An acid-rich site on this ABC transporter domain-containing protein poses a chemical problem: its carboxylates are well hydrated, and a binder must compensate for the water it displaces.

The target sequence: MLEVKHLHKRFGNKAVLNGISFTAERGEITVLIGVNGIGKTTIMNMIMGLIPIQKGEVSIDGQVIKGDRSKKLAYICDQIVVNKGETIFEAIAFMRTFYPNWNDEKAKKLLHFFKFKGNEVIQQLSKGNVAKVNLLLGLSLDVDFVLMDEPFSGIDIFSREQIVQLFTSDLLEGIGVILTSHEIEDIEYIVDKAILLDEGKVIKEFYAEQVREEEGKSIVDVMREVYQS

The starting nanobody: QVQLQESGGGLVQAGGSLRLSCAASGIIAIIQSMAWYRQTPGKQRERIAIIYRLGSTEYVDSVKGRFTISRDDAKNTMYLQMNSLIPEDTAVYYCNLREVENNIKRAFWGRGTQVTVSS

The predicted pose of the binder on its target:
Amino acid sequence: MLEVKHLHKRFGNKAVLNGISFTAERGEITVLIGVNGIGKTTIMNMIMGLIPIQKGEVSIDGQVIKGDRSKKLAYICDQIVVNKGETIFEAIAFMRTFYPNWNDEKAKKLLHFFKFKGNEVIQQLSKGNVAKVNLLLGLSLDVDFVLMDEPFSGIDIFSREQIVQLFTSDLLEGIGVILTSHEIEDIEYIVDKAILLDEGKVIKEFYAEQVREEEGKSIVDVMREVYQS
Amino acid sequence: QVQLQESGGGLVQAGGSLRLSCAASGIIAIIQSMAWYRQTPGKQRERIAIIYRLGSTEYVDSVKGRFTISRDDAKNTMYLQMNSLIPEDTAVYYCNLREVENNIKRAFWGRGTQVTVSS
Repeated sequence: MLEVKHLHKRFGNKAVLNGISFTAERGEITVLIGVNGIGKTTIMNMIMGLIPIQKGEVSIDGQVIKGDRSKKLAYICDQIVVNKGETIFEAIAFMRTFYPNWNDEKAKKLLHFFKFKGNEVIQQLSKGNVAKVNLLLGLSLDVDFVLMDEPFSGIDIFSREQIVQLFTSDLLEGIGVILTSHEIEDIEYIVDKAILLDEGKVIKEFYAEQVREEEGKSIVDVMREVYQS
Repeated sequence: QVQLQESGGGLVQAGGSLRLSCAASGIIAIIQSMAWYRQTPGKQRERIAIIYRLGSTEYVDSVKGRFTISRDDAKNTMYLQMNSLIPEDTAVYYCNLREVENNIKRAFWGRGTQVTVSS
């Protein structure tokens, strides 16, 4: 279990996070929901150790994570940090060289799942296919948790549907997924836990299945109650 | 509709063993996972063991090495072998099944079975 406890962050005089606490479990999809600029990326960067934690903590299985996180966590952002003239195979070779926890068998399965040959030039791909390449590269790392910042934003409906199929497949078995979104309507069916953010705080944390079964409400219904009241 | 029925709960002395069973009926989709949860009064329900579709298993540290999850796919039945029981294992134990149908996740729960470990 990944735990975030009492996470605080200020940038100058602006308090962005004001005591964020939540949990994420292996084999579950956890979504951080809130408007753009509410601090979702700040939370992700603090979990990944890209921003220092001065107040609060992040732990996995009761152990506070410090130093090298690359064996436990992977971060998939919406930008590719590879040369634009490179092929998918060349990006894979780079990852294999620099990441000891790279899993070639999983990369081959993801190539097949996304129907990539591997010789495609990344610069020539659609936004939806770039998103699939980013998922391939990040999900081919043997890690406990994968963090994804707005993974469905601005991609076509067919690419979104294929990525949704990935999240319900055996390819992610046992992996914890933490993703951010400001809109959830088209993907709420795959979400296990929702975390609603406002004003640097968690205003609600709930299991989607529990609310659906006990209250007859979707995640979108809960969002309307919380944000529009 | 999937229905889950737990059995094998009861009273046991500390250091004893129990085997819980969860029979599933009405399965119409791909089972993603089956799991055991437990709940003590005033606490949140805790997932203690899970078995995934491909057969990998995970346990919380408090039961690791003492509890074993398994399944019989022919009978659609999941088991929890509980050894070296301690009074802190006293709880209601719930069976959970998750399935995926047309990219829609669904979860189903049993009614629970009481396990009581006396000192």

All structures and outcomes here are computed by a model, not measured. Numbering is sequential along each chain, not by an antibody scheme, and every mutation is in the binder.

Per the model, asparagine in place of Val100 probably impairs recognition severely. This CDR3 valine rests against target Thr168, whereas the variant cannot be placed reliably. A polar amide may suit that contact poorly.

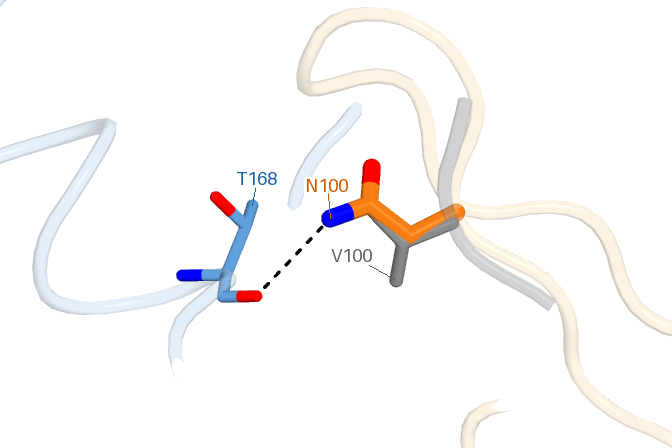
Asparagine in place of Val100 beside target Thr168, with the old side chain gray, the new orange and the target blue. The close-ups each come from a single predicted structure, whose polar contacts are dashed; some don't hold up in repeat predictions, and the text doesn't count them.

Lysines in place of Gln32 and Arg53 produce tighter predicted binding than the working design, and both are kept. In CDR1, Gln32 only grazes target Thr168; Lys32 hydrogen-bonds to its backbone and forms a salt bridge with target Asp170. In CDR2, Lys53 preserves arginine's bridge to Asp170 and adds packing. Either mutation could be responsible.

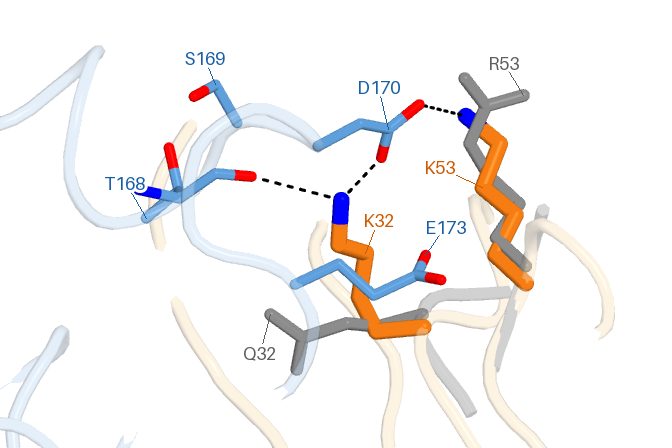
Lysines in place of Gln32 and Arg53, with target Thr168, Ser169, Asp170 and Glu173.

With alanine in place of Gly55, methionine of Val100, histidine of Asn103 and glutamate of Lys105, predicted recognition is far poorer. No dependable pose emerges. Glutamate may repel Lys105's partner, target Asp192, but Asn103's hydrogen bond to target Thr168 is also at stake.

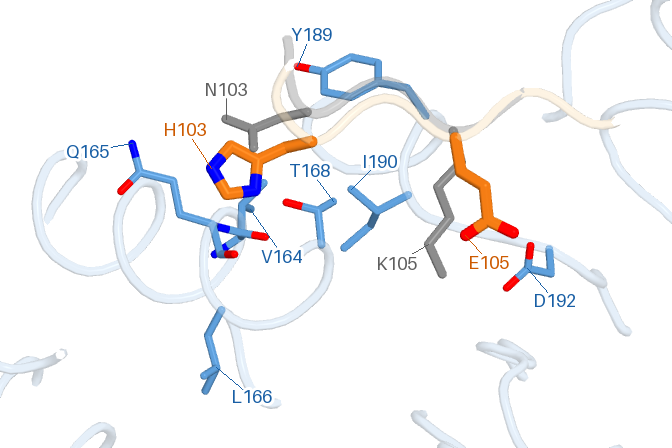
Histidine and glutamate in place of Asn103 and Lys105, overlaid on the earlier pose near target Thr168 and Asp192.

Asparagine in place of Tyr52 probably impairs recognition, according to the model. The CDR2 ring lies against target Gly27, Glu173 and Gly174, while the smaller amide only brushes the latter two. Binder Leu54 also loses its backbone hydrogen bond to Glu173, suggesting that the ring helps seat the loop in this pose.

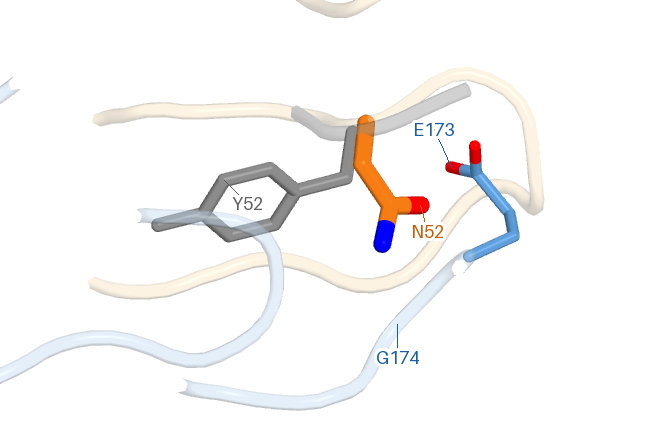
Asparagine in place of Tyr52 near target Glu173 and Gly174, with the old binder overlaid on the new pose.

Valine in place of Ile50 with serine in place of Asn96 produces looser predicted binding. Neither position, in CDR2 and CDR3 respectively, touches the target steadily before or after, so the contacts leave this unexplained.

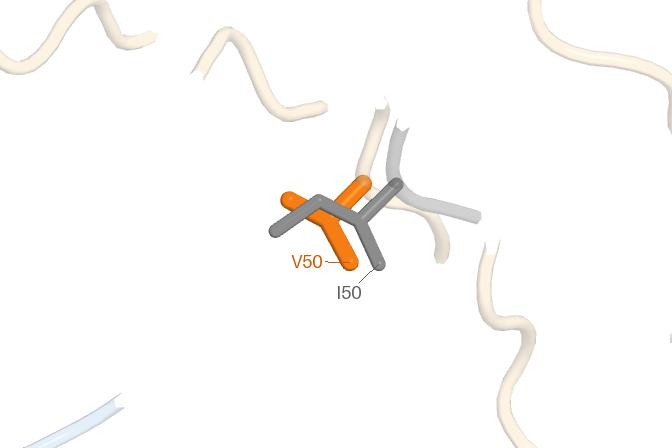
Valine in place of Ile50, with no target residue close enough to draw.

In the variant with only serine in place of Asn96, predicted recognition is poorer than in the working design. Serine likewise makes no steady contact, so the effect may be indirect. Binder Arg98 stops packing against target Glu28, although it gains a salt bridge to target Asp192.

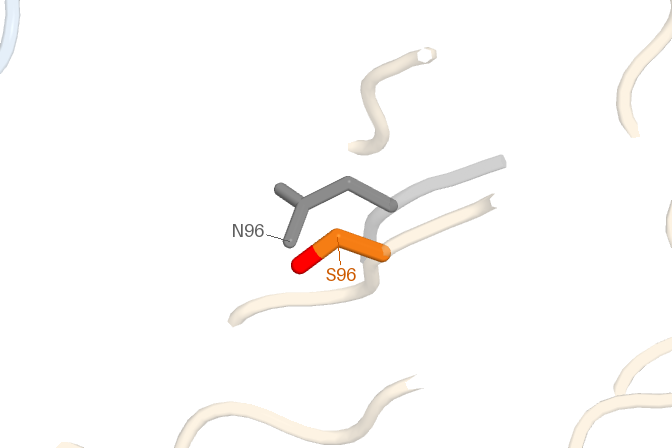
Serine in place of Asn96, with no target residue in range.

Per the model, glutamine in place of Tyr52 probably impairs recognition severely. The complex no longer settles into a credible arrangement, perhaps because a flexible amide cannot reproduce the ring's packing over the target's glycines.

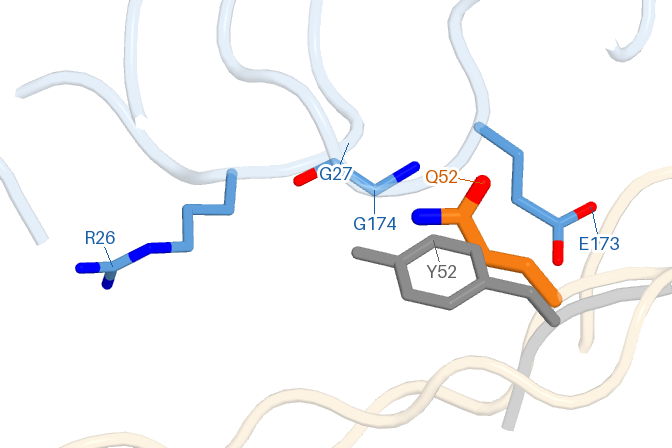
Glutamine in place of Tyr52, with target Arg26, Gly27, Glu173 and Gly174.

Glycine in place of Ala29 produces tighter predicted binding and joins the working design. Neither residue contacts the target consistently. Glycine may let CDR1 relax, but the contacts offer no explanation.

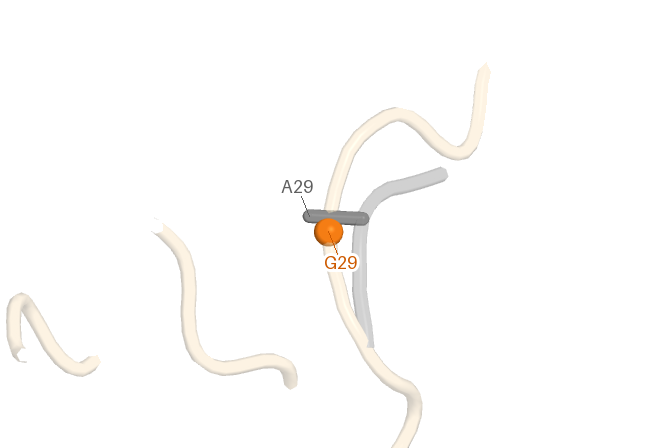
Glycine in place of Ala29, with no target residue nearby.

With methionine in place of Lys105, modelled recognition is far poorer. The CDR3 backbone keeps its hydrogen bond to target Tyr189, but the salt bridge to target Asp192 and packing against target Ile190 disappear. Since methionine is similar in length, the missing charge is the likely cause.

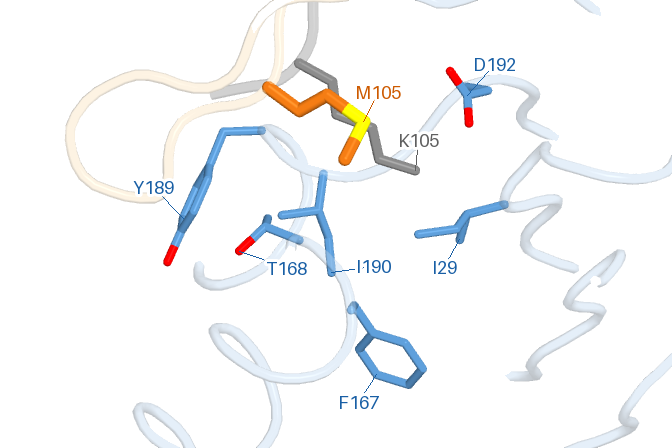
Methionine in place of Lys105, with target Thr168, Tyr189, Ile190 and Asp192.

The model indicates that lysine in place of Tyr52 with leucine in place of Arg106 probably impairs recognition greatly. The variant has no reliable pose. Removing Arg106 should ease repulsion from target Arg212, but losing the ring may cost more; the two effects are not separated.

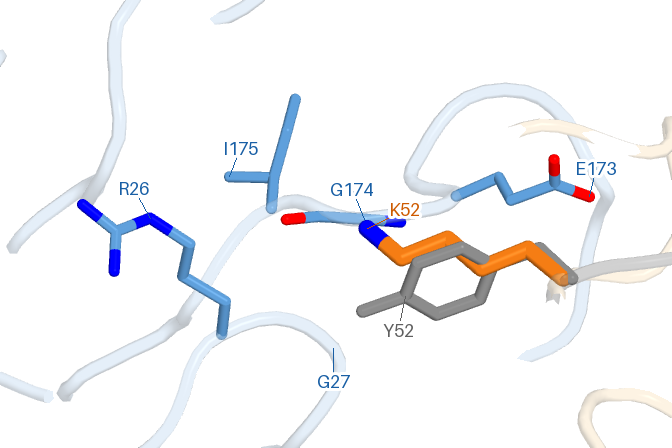
Lysine in place of Tyr52, overlaid on the earlier pose near target Gly27, Glu173 and Gly174.

Phenylalanine in place of Tyr52, aspartate of Gly55, glutamate of Ile104 and valine of Arg106 together produce much looser predicted binding. Phenylalanine preserves the ring's contacts and Glu104 still lies against target Tyr189, but binder Asn103 loses its hydrogen bond to target Thr168. Adding carboxylates and removing a cation plausibly disfavors an acidic partner.

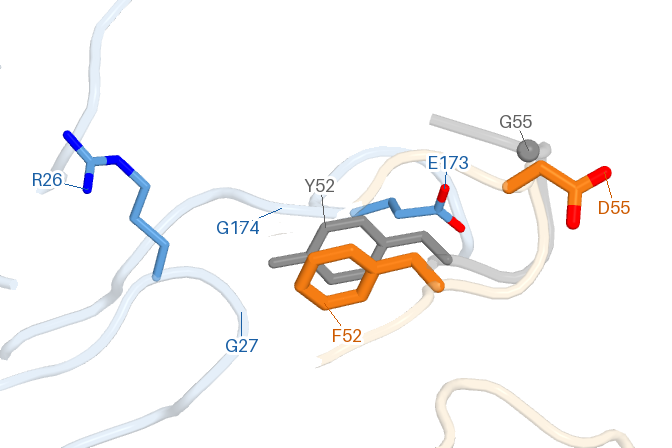
Phenylalanine and aspartate in place of Tyr52 and Gly55, with target Gly27, Glu173 and Gly174.

With aspartate in place of Arg98, glutamine of Asn103 and histidines of Lys105 and Arg106, predicted recognition is far poorer. The binder cannot be positioned convincingly. These CDR3 mutations remove the cations paired with target Glu28 and Asp192, a likely contributor.

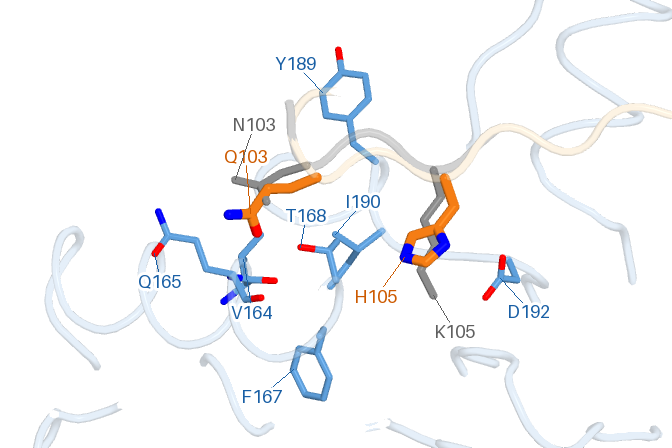
Glutamine and histidine in place of Asn103 and Lys105, overlaid on the earlier pose near target Thr168 and Asp192.

Per the model, threonine in place of Ile30, asparagine of Tyr52, serine of Asn96 and valine of Ala107 together probably enhance recognition, and all are kept. The pose shifts. Thr30, like isoleucine, makes no steady contact, and Asn52 gives up the ring's packing to skim target Arg26. Target Glu209 meets Val107 as it does alanine, lightly touches Ser96, and gains a hydrogen bond from framework Tyr37. Binder Lys32 now pairs with target Glu173. Asn52 and Ser96, each unfavorable alone, may be accommodated by the new geometry, though no single mutation can be credited.

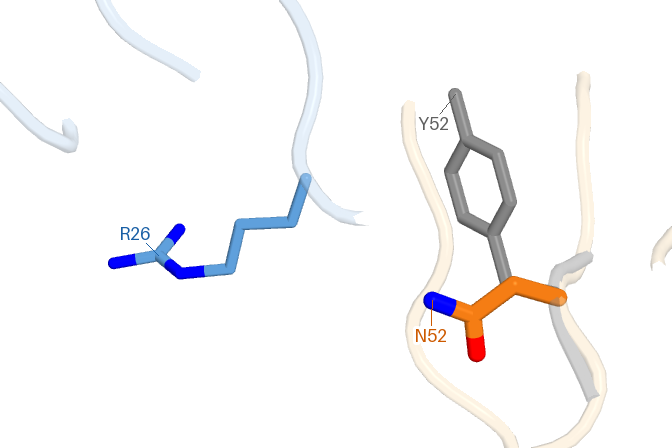
Asparagine in place of Tyr52 near target Arg26, with the old binder overlaid on the new pose.

Histidine in place of Ile50, valine of Arg98, threonine of Lys105 and isoleucine of Val107 produce much looser predicted binding than the working design. No trustworthy pose remains. Arg98 bridges target Glu28, Asp192 and Glu209, and Lys105 bridges Asp192; short neutral side chains presumably leave these acids uncompensated, though the other mutations may contribute.

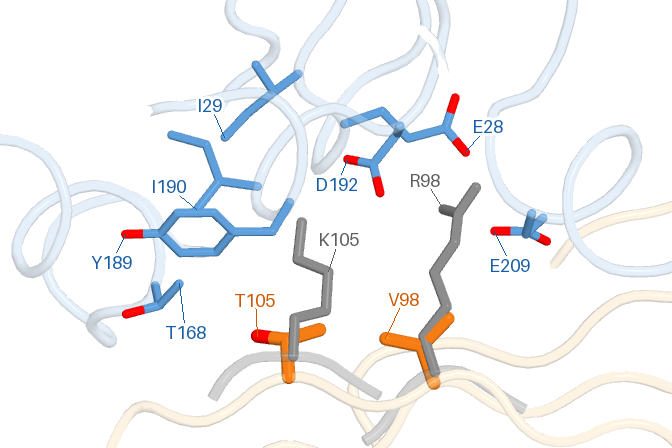
Valine and threonine in place of Arg98 and Lys105, overlaid on the earlier pose near target Glu28, Asp192 and Glu209.

With glycine in place of Glu58 and lysine in place of Arg98, predicted recognition is improved, and both are kept. Lys98 retains arginine's salt bridges. In CDR2, Gly58 removes a carboxylate close to target Glu25, while Leu54 gains packing against target Gly174. Relief of repulsion is a plausible cause, although neither mutation is tested alone.

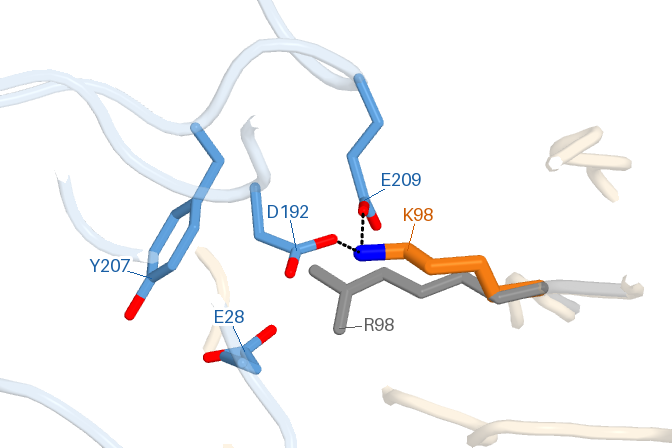
Lysine in place of Arg98, with target Glu28, Asp192, Tyr207 and Glu209.

This variant is the best overall, with a confidently modelled interface and far better predicted binding than the start: QVQLQESGGGLVQAGGSLRLSCAASGIIGTIKSMAWYRQTPGKQRERIAIINKLGSTGYVDSVKGRFTISRDDAKNTMYLQMNSLIPEDTAVYYCSLKEVENNIKRVFWGRGTQVTVSS

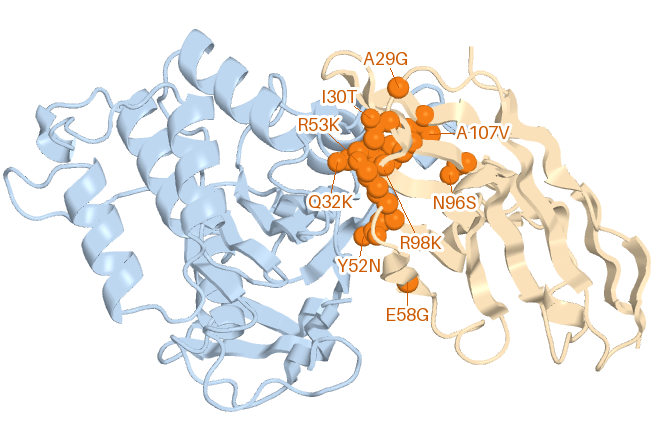
The final complex, with the target pale blue, the binder pale orange and side chains that differ from the start as orange spheres.

The predictions favor a binder that answers this target's acids with long cationic side chains: lysine or arginine at 98 for Glu28, Asp192 and Glu209, lysine at 105 for Asp192, and lysines at 32 and 53 for Glu173 and Asp170. The framework shares the load, with Arg45 and Arg47 pairing with target Glu213 and Glu28. Packing comes from binder Leu54 against target Glu173 and Gly174, and from binder Tyr37, Val107 and Trp109 around target Glu209. Position 52 appears to prefer a ring in the original pose but accepts asparagine in the shifted one, where it hydrogen-bonds to the backbone of target Arg26. The predictions argue against neutralizing position 105, placing asparagine at 100 and, less certainly, presenting carboxylates to this acidic surface.